A minibinder for a tRNA methyltransferase

An arginine sits on a loop of our target, offering a positive charge at a site that also holds methionines, isoleucines and scattered acids and lysines. The target is tRNA (adenine(22)-N(1))-methyltransferase from Eubacteriales, and its partner is a 91-residue minibinder. All structures and outcomes here are computational predictions, with no effect on binding measured by experiment.

The target sequence: MELPGRLKLISHMVPECNIVSDIGTDHAYIPIYLVNNKKCKRAIASDIRPGPINIAKANIEEYGLSANIETRVGNGLDTIEDHEVDVIIIAGMGGVIIKDILERGIDKAKKANALILQPMTAVEVLHEWLCSNGFEVYDEKLVREENKIYDVIAARWTGKILSKDILYYYIGEKLFENKDPLLKIHIQNKINQLDKIISQMENMKEKDSNKRKEYINLREKYRKAITTI

The starting binder: MRFPLDFDGFDLDADMLFLSLAFGRFVEKYGREKARGFPEVALQAAEENGEAGSVMAQAYRKMLEMDDDQLEDIFDELERRYNHYFRRDRR

Modelled complex:
């Protein structure tokens, strides 16, 4: 089985473990890869909708892994019990949705040994929530898939609540520490995104002018950061 | 399987932000139960404003091609973004 770059990076960042859960599974591809390569002994693949679960079941059966990979229909972390899994994967969703899933099931999130998170958008919402709720980002990596760069975050609960410069909610600190090879391009893409936002907000009413100023300030932080790499 | 509105030229942060604003304002005006009318109304407005070739108009056309489950997934994403960025200003 071969995984596309985003799913491959997610799978590689999962630590060796007994049981992993894949919340909002993408056809069970990650669970199948992890169990088939003996990185995890068992997995739980879940989705809020039955349709995706039926597809996941068919794929699991095709690979002969029905004894090792269970499927569940349910809302986010409601599909697992306290201490049932070592690792929780939440990928392919917006950062606000990932945050809401973790917040709703926070007792389960705290008890997992690791969270492997891949937000499609709004990464700063997720980073800020993690820091504010005692979760430490212990690793973070970028991956390019076609014309887009994706961010994979590895975190665990430590109970230490921290506040960070807003730059680090948008561009994870671990990316700087690791000197991620995509970091410079990633920051340039973020600058380009803010250019679009700031330009489009110029035509908006007074209420939004403070938010526009915040984006201008963030863009200057990006510009300063990119010169240091 | 695939994140909604994954097409060339659509920025998942910048364009999603403004799409969520448009959707949120539509829902405030007409109600969530009317949400399925949003893409057609928004496309029509874009065409009337000479923006038929815009990335936003393209997004509205793609939404008109989606099945019910895909459309509800994108509406959920847009609503959560709107609530977070435009109704929860302290985050």
């Amino acid at each position: 089985m071969e995984l596309p770059g985003r799913l491959k990076l997610i799978s590689h960042m999962v630590p060796e473990c007994n049981i992993v859960s894949d919340i909002g599974t993408d056809h069970a591809y990650i669970p199948i890869y992890l169990v088939n390569n003996k990185k995890c002994k068992r997995a739980i693949a879940s989705d809020i909708r039955p349709g995706p679960i039926n597809i996941a079941k068919a794929n699991i059966e095709e690979y002969g892994l029905s004894a090792n990979i269970e499927t569940r229909v349910g809302n986010g972390l409601d599909t697992i019990e306290d201490h049932e899994v070592d690792v929780i994967i939440i990928a392919g969703m917006g950062g606000v949705i990932i945050k809401d899933i973790l917040e709703r099931g926070i007792d389960k999130a705290k008890k997992a040994n690791a969270l492997i998170l891949q937000p499609m958008t709004a990464v700063e919402v997720l980073h800020e929530w993690l820091c504010s709720n005692g979760f430490e980002v212990y690793d973070e990596k970028l991956v390019r898939e076609e014309n887009k760069i994706y961010d994979v975050i590895a975190a665990r609960w430590t109970g230490k609540i921290l506040s960070k410069d807003i730059l680090y909610y948008y561009i994870g600190e671990k990316l700087f520490e690791n000197k991620d090879p995509l970091l410079k391009i990633h920051i340039q893409n973020k600058i380009n995104q803010l250019d679009k936002i700031i330009s489009q907000m110029e035509n908006m009413k007074e209420k939004d002018s403070n938010k526009r100023k915040e984006y201008i300030n963030l863009r200057e932080k990006y510009r300063k950061a990119i010169t240091t790499i | 399987m695939r994140f909604p509105l994954d097409f060339d030229g659509f920025d998942l942060d910048a364009d999603m932000l403004f799409l969520s604003l448009a959707f949120g304002r539509f829902v405030e005006k007409y109600g969530r139960e009317k949400a399925r009318g949003f893409p057609e109304v928004a496309l029509q407005a874009a065409e009337e404003n000479g923006e038929a070739g815009s990335v936003m108009a393209q997004a509205y056309r793609k939404m008109l091609e989606m099945d019910d489950d895909q459309l509800e997934d994108i509406f959920d994403e847009l609503e959560r973004r709107y609530n977070h960025y435009f109704r929860r200003d302290r985050r």

That arginine is the target's Arg49. Each round mutates the working design, the best binder so far, and is compared with it. Mutated residues always belong to the binder, and the partners they touch belong to the target.

Round one puts serine in place of Phe18 and lysine in place of Tyr85. Phe18, on the binder's first helix, lies against the target's Ile197, Gln200 and Met201; Tyr85, on the fourth, hydrogen-bonds to Glu124. The pair ranks far lower and is dropped. Serine hydrogen-bonds to Gln200 and lysine forms a salt bridge with Glu124. These polar links probably cannot repay the lost aromatic packing, though the two effects cannot be separated.

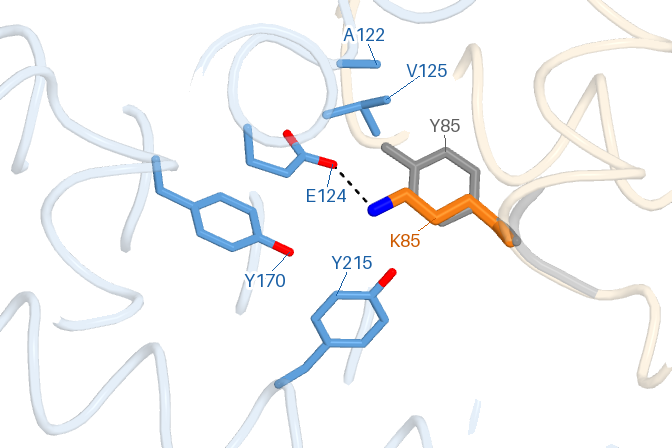
Lysine (orange) in place of Tyr85 (gray), near the target's Ala122, Glu124 and Val125 (blue). The close-ups each come from a single predicted structure, whose polar contacts are dashed; the text follows the consensus of the predictions, so the two can differ.

Round two tries isoleucine in place of Glu77, which rests on the target's Ile97 from the fourth helix. The ranking hardly moves, so glutamate stays. Isoleucine touches the same residue, suggesting that extra hydrophobicity buys little here.

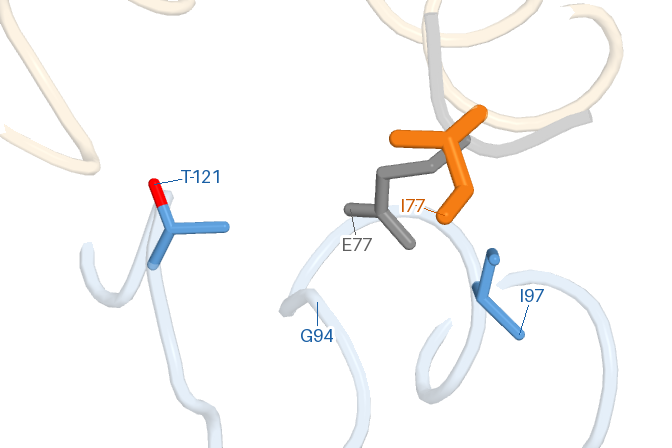
Isoleucine in place of Glu77, with the target's Gly94, Ile97 and Thr121.

In round three we have leucine in place of Met1, a terminal residue that only grazes the target's Asp26 and His27. By the model, this binder is more likely to bind, and it becomes the working design. Leu1 makes a backbone hydrogen bond to Asp26, so the benefit may lie in how the chain's end settles.

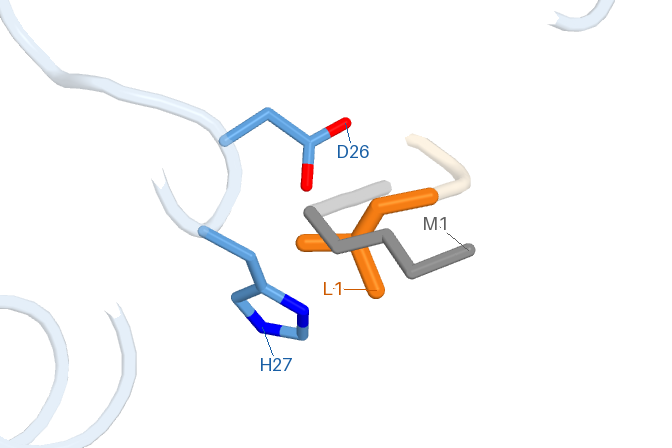
Leucine in place of Met1 near the target's Asp26 and His27, with the old binder laid onto the new pose.

Round four places proline in place of Leu12, a loop residue that leans on the target's Met120 and hydrogen-bonds through its backbone to Thr121. It ranks lower, and leucine stays. Proline scarcely reaches either partner, and the binder's Asp6 and Phe10 lose contacts with the target's Lys148. With a rigid ring and no amide hydrogen, proline probably distorts this loop.

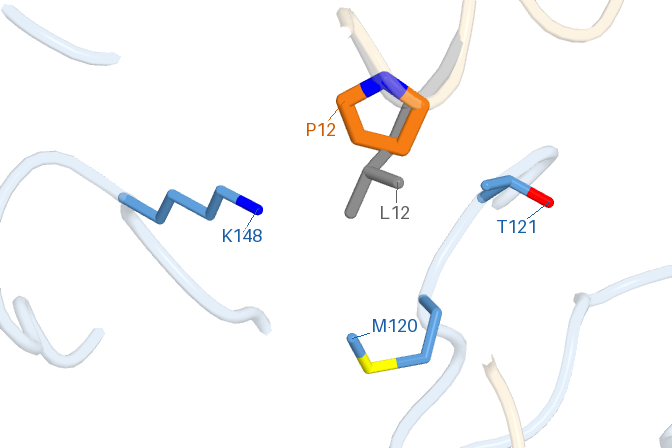
Proline in place of Leu12, with the target's Met120, Thr121 and Lys148.

Round five brings aspartate in place of both Phe3 and Leu21. Phe3, in the opening loop, sits against the target's Met120, while Leu21, on the first helix, just brushes Met204. The model finds this binder far less likely to bind, and we discard it. Asp3 has no lasting contact, and Asp21 remains marginal. Charges are poor partners for methionine, and either mutation could also unsettle the binder's own fold.

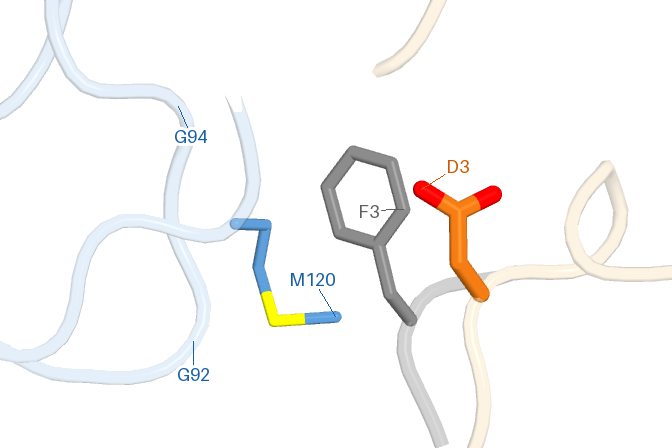
Aspartate in place of Phe3, with the target's Gly92, Gly94 and Met120.

Round six alters the first helix, with alanine in place of Asp15 and phenylalanine in place of Leu17. Asp15 forms a salt bridge with the target's Lys196, and Leu17 touches Ile197. The result ranks lower and is set aside. Phenylalanine reaches further, adding Met201 and Tyr215, but the salt bridge goes, as do the binder loop's contacts with Lys148. Those losses may outweigh the wider packing.

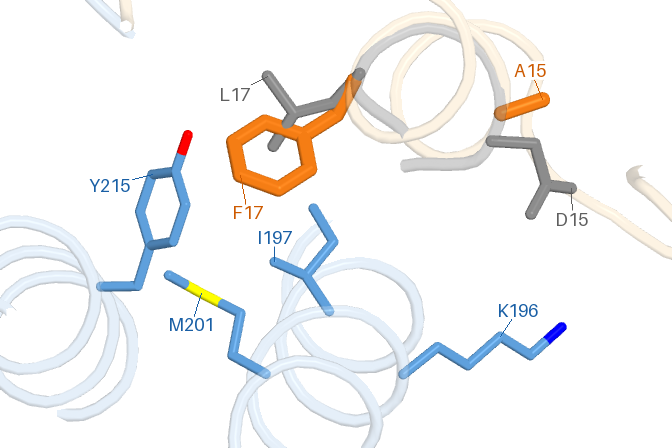
Phenylalanine in place of Leu17 and alanine in place of Asp15, with the target's Lys196, Ile197, Met201 and Tyr215.

Round seven has tryptophan in place of Phe18, whose ring now meets the target's Ile197, Gln200, Met201 and Met204. Binding is less likely, by the model, so phenylalanine remains. Tryptophan keeps the last three partners and hydrogen-bonds to Gln200, but leaves Ile197. Reaching that isoleucine may matter more than bulk or an added polar bond.

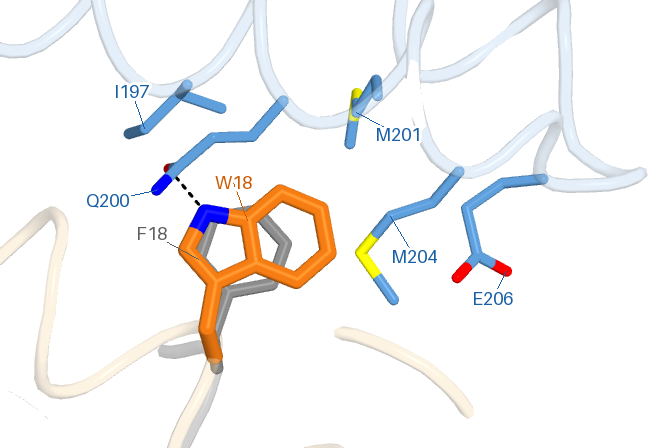
Tryptophan in place of Phe18, with the target's Ile197, Gln200, Met201 and Met204.

For round eight, take alanine in place of Arg80, a fourth-helix residue that touches the target's Ile97 and forms a salt bridge with Asp100. This ranks higher and is carried forward. Alanine nestles against Val96 and Ile97, and the binder's Asp76 gains a salt bridge with the target's Arg49. A small, helix-favoring side chain may seat the helix better on this nonpolar patch.

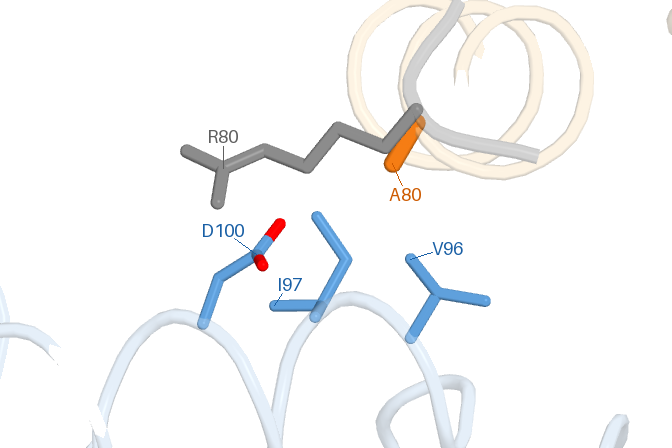
Alanine in place of Arg80, with the target's Val96, Ile97 and Asp100.

Round nine combines phenylalanine in place of Asp11, a loop residue against the target's Gln193, with tyrosine in place of Phe18, still on the patch around Ile197. The ranking is far lower, and neither is kept. Phe11 finds no stable partner, Tyr18 only skims Met201 and Glu206, and the binder loses hydrogen bonds to Lys148 and Thr121. The hydroxyl may suit the patch poorly, but losing Asp11 could matter as much.

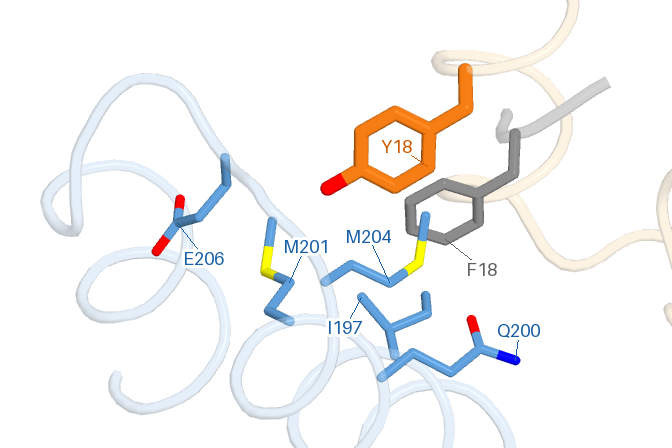
Tyrosine in place of Phe18, with the target's Ile197, Met201, Met204 and Glu206.

Round ten puts methionine in place of Arg81 and tryptophan in place of Phe86, both on the fourth helix. Arg81 hydrogen-bonds to the target's Thr121, and Phe86 lies just within reach of Glu206. Together they make binding more likely, by the model, and both join the working design. Met81 hardly touches Thr121, and the binder's Leu12 and Asp13 lose their bonds to it, while Trp86 settles onto Met204. That nonpolar contact is a plausible reason, but neither mutation is tested alone.

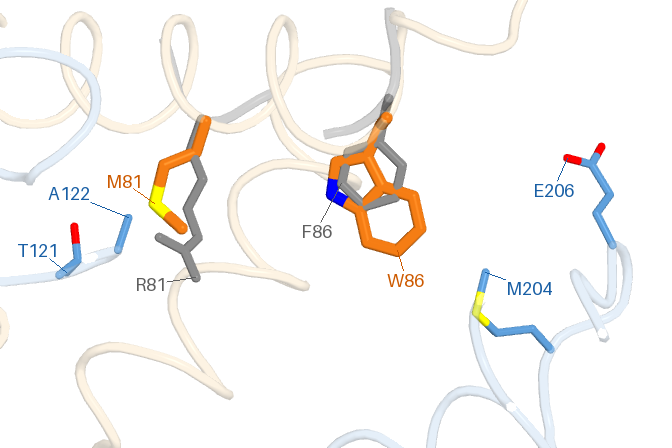
Methionine in place of Arg81 and tryptophan in place of Phe86, with the target's Thr121, Met204 and Glu206.

Round eleven tries aspartate in place of Glu77, which now hydrogen-bonds to the backbone of the target's Gly94 and touches Ile97. It ranks about level, and glutamate stays. The shorter acid keeps the bond but lets go of Ile97. Together with the isoleucine result, this suggests a tolerant position.

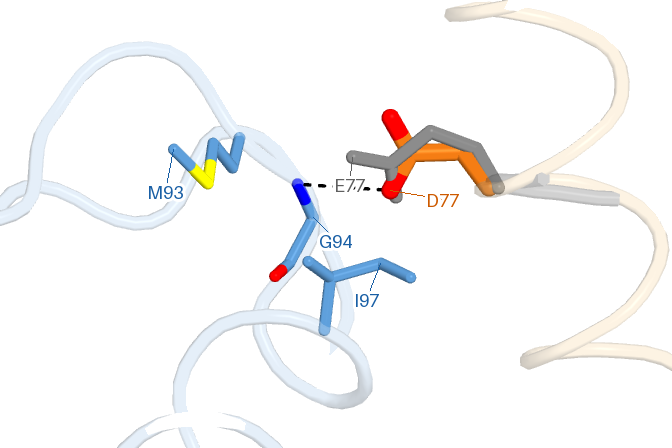
Aspartate in place of Glu77, with the target's Met93, Gly94 and Ile97.

Round twelve has aspartate in place of Glu72, on the fourth helix at the fringe of the target's Arg49. The model sees essentially no difference, so we keep glutamate. Asp72 does form a salt bridge with Arg49, but that arginine already has acidic partners, and another may add little.

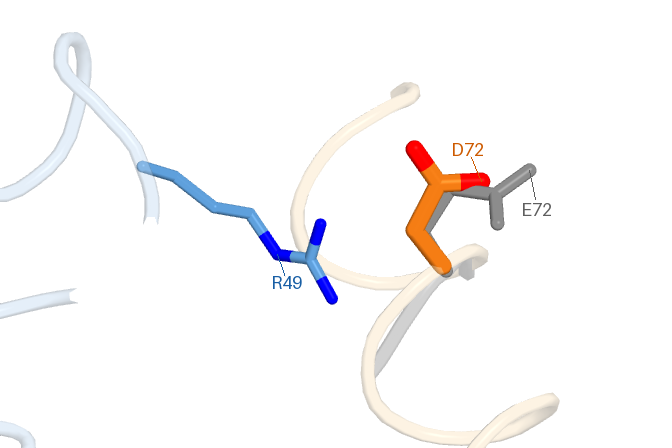
Aspartate in place of Glu72, with the target's Arg49.

Next door, round thirteen puts tryptophan in place of Asp73, which forms a salt bridge with the target's Arg49. The ranking holds roughly steady, and aspartate is retained. Tryptophan makes only glancing contact with Arg49 and Gly92. Neighboring binder acids perhaps cover for the missing charge.

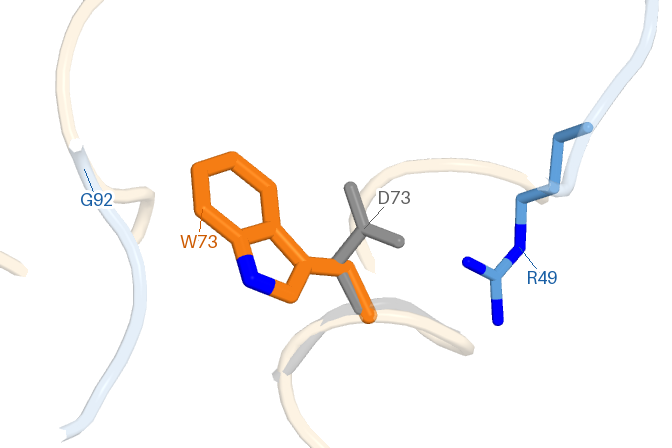
Tryptophan in place of Asp73, with the target's Arg49 and Gly92.

Round fourteen pairs histidine in place of Leu1 with asparagine in place of Asp13. Leu1 rests on the target's Asp26; Asp13, on the first helix, hydrogen-bonds to the Ala122 backbone and forms a salt bridge with Lys190. Predicted binding is about as likely as before, and neither is adopted. Histidine still meets Asp26, with a backbone hydrogen bond, while asparagine keeps Ala122 and trades Lys190 for Gln193. Much of the contact survives, which may explain the tie.

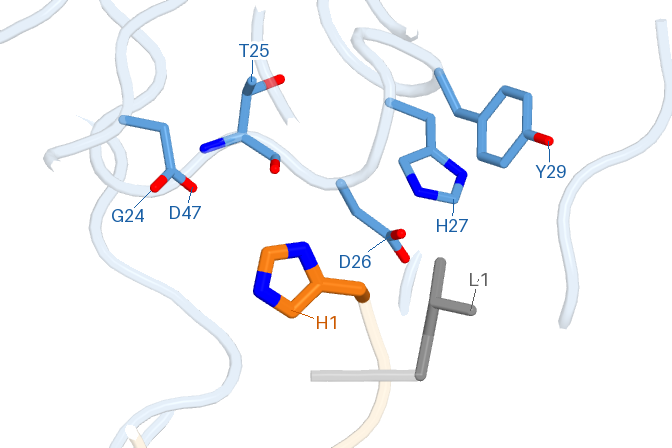
Histidine in place of Leu1, with the target's Asp26, His27 and Tyr29.

Round fifteen tests serine in place of Asp13, with its links to the target's Ala122 and Lys190. It ranks much the same, leaving the working design unchanged. Serine gives up both links and touches Gln193, so neither link appears essential.

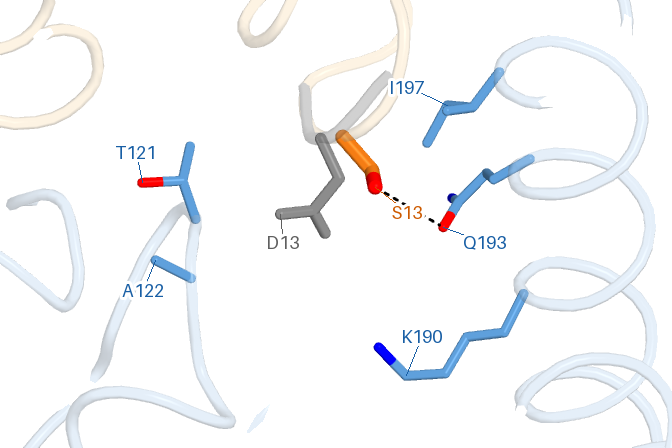
Serine in place of Asp13, with the target's Ala122, Lys190 and Gln193.

The best design overall is the one from round ten, carrying Leu1, Ala80, Met81 and Trp86. It ranks far higher than the start, and its interface is predicted with confidence.

Its sequence: LRFPLDFDGFDLDADMLFLSLAFGRFVEKYGREKARGFPEVALQAAEENGEAGSVMAQAYRKMLEMDDDQLEDIFDELEAMYNHYWRRDRR

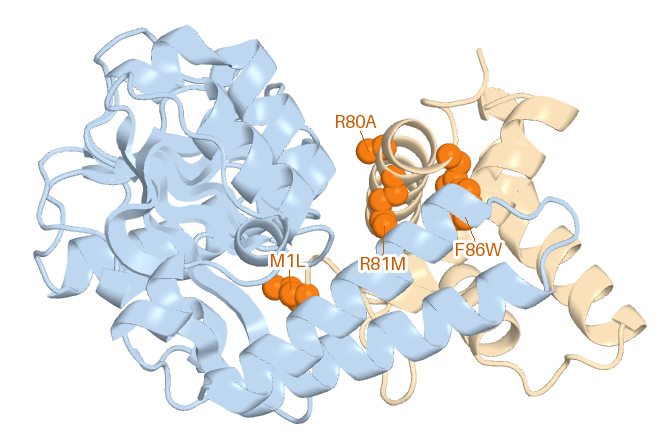
The final complex, with the target pale blue, the binder pale orange and side chains that differ from the start as orange spheres.

So what does this target want? The predictions favor well-fitted nonpolar contacts: the binder's Phe18 and Leu17 on the target's Ile197, Phe3 on Met120, and a small Ala80 on Val96 and Ile97. They favor Trp86 on Met204, in company with Met81, and leucine over methionine at the chain's start. Among polar contacts, the preferred designs keep the binder's Asp11 at Gln193, Asp15 at Lys196 and Tyr85 at Glu124, although each is changed only alongside another mutation.

The predictions argue against proline at binder position 12 and tryptophan at 18 and, from paired mutations, against serine or tyrosine at 18 and acids at 3 and 21. Binder positions 13, 72, 73 and 77 tolerate the changes tried. As for the target's Arg49, it draws several acids, yet adding or removing one such salt bridge by mutating the acid leaves predicted binding about where it stands.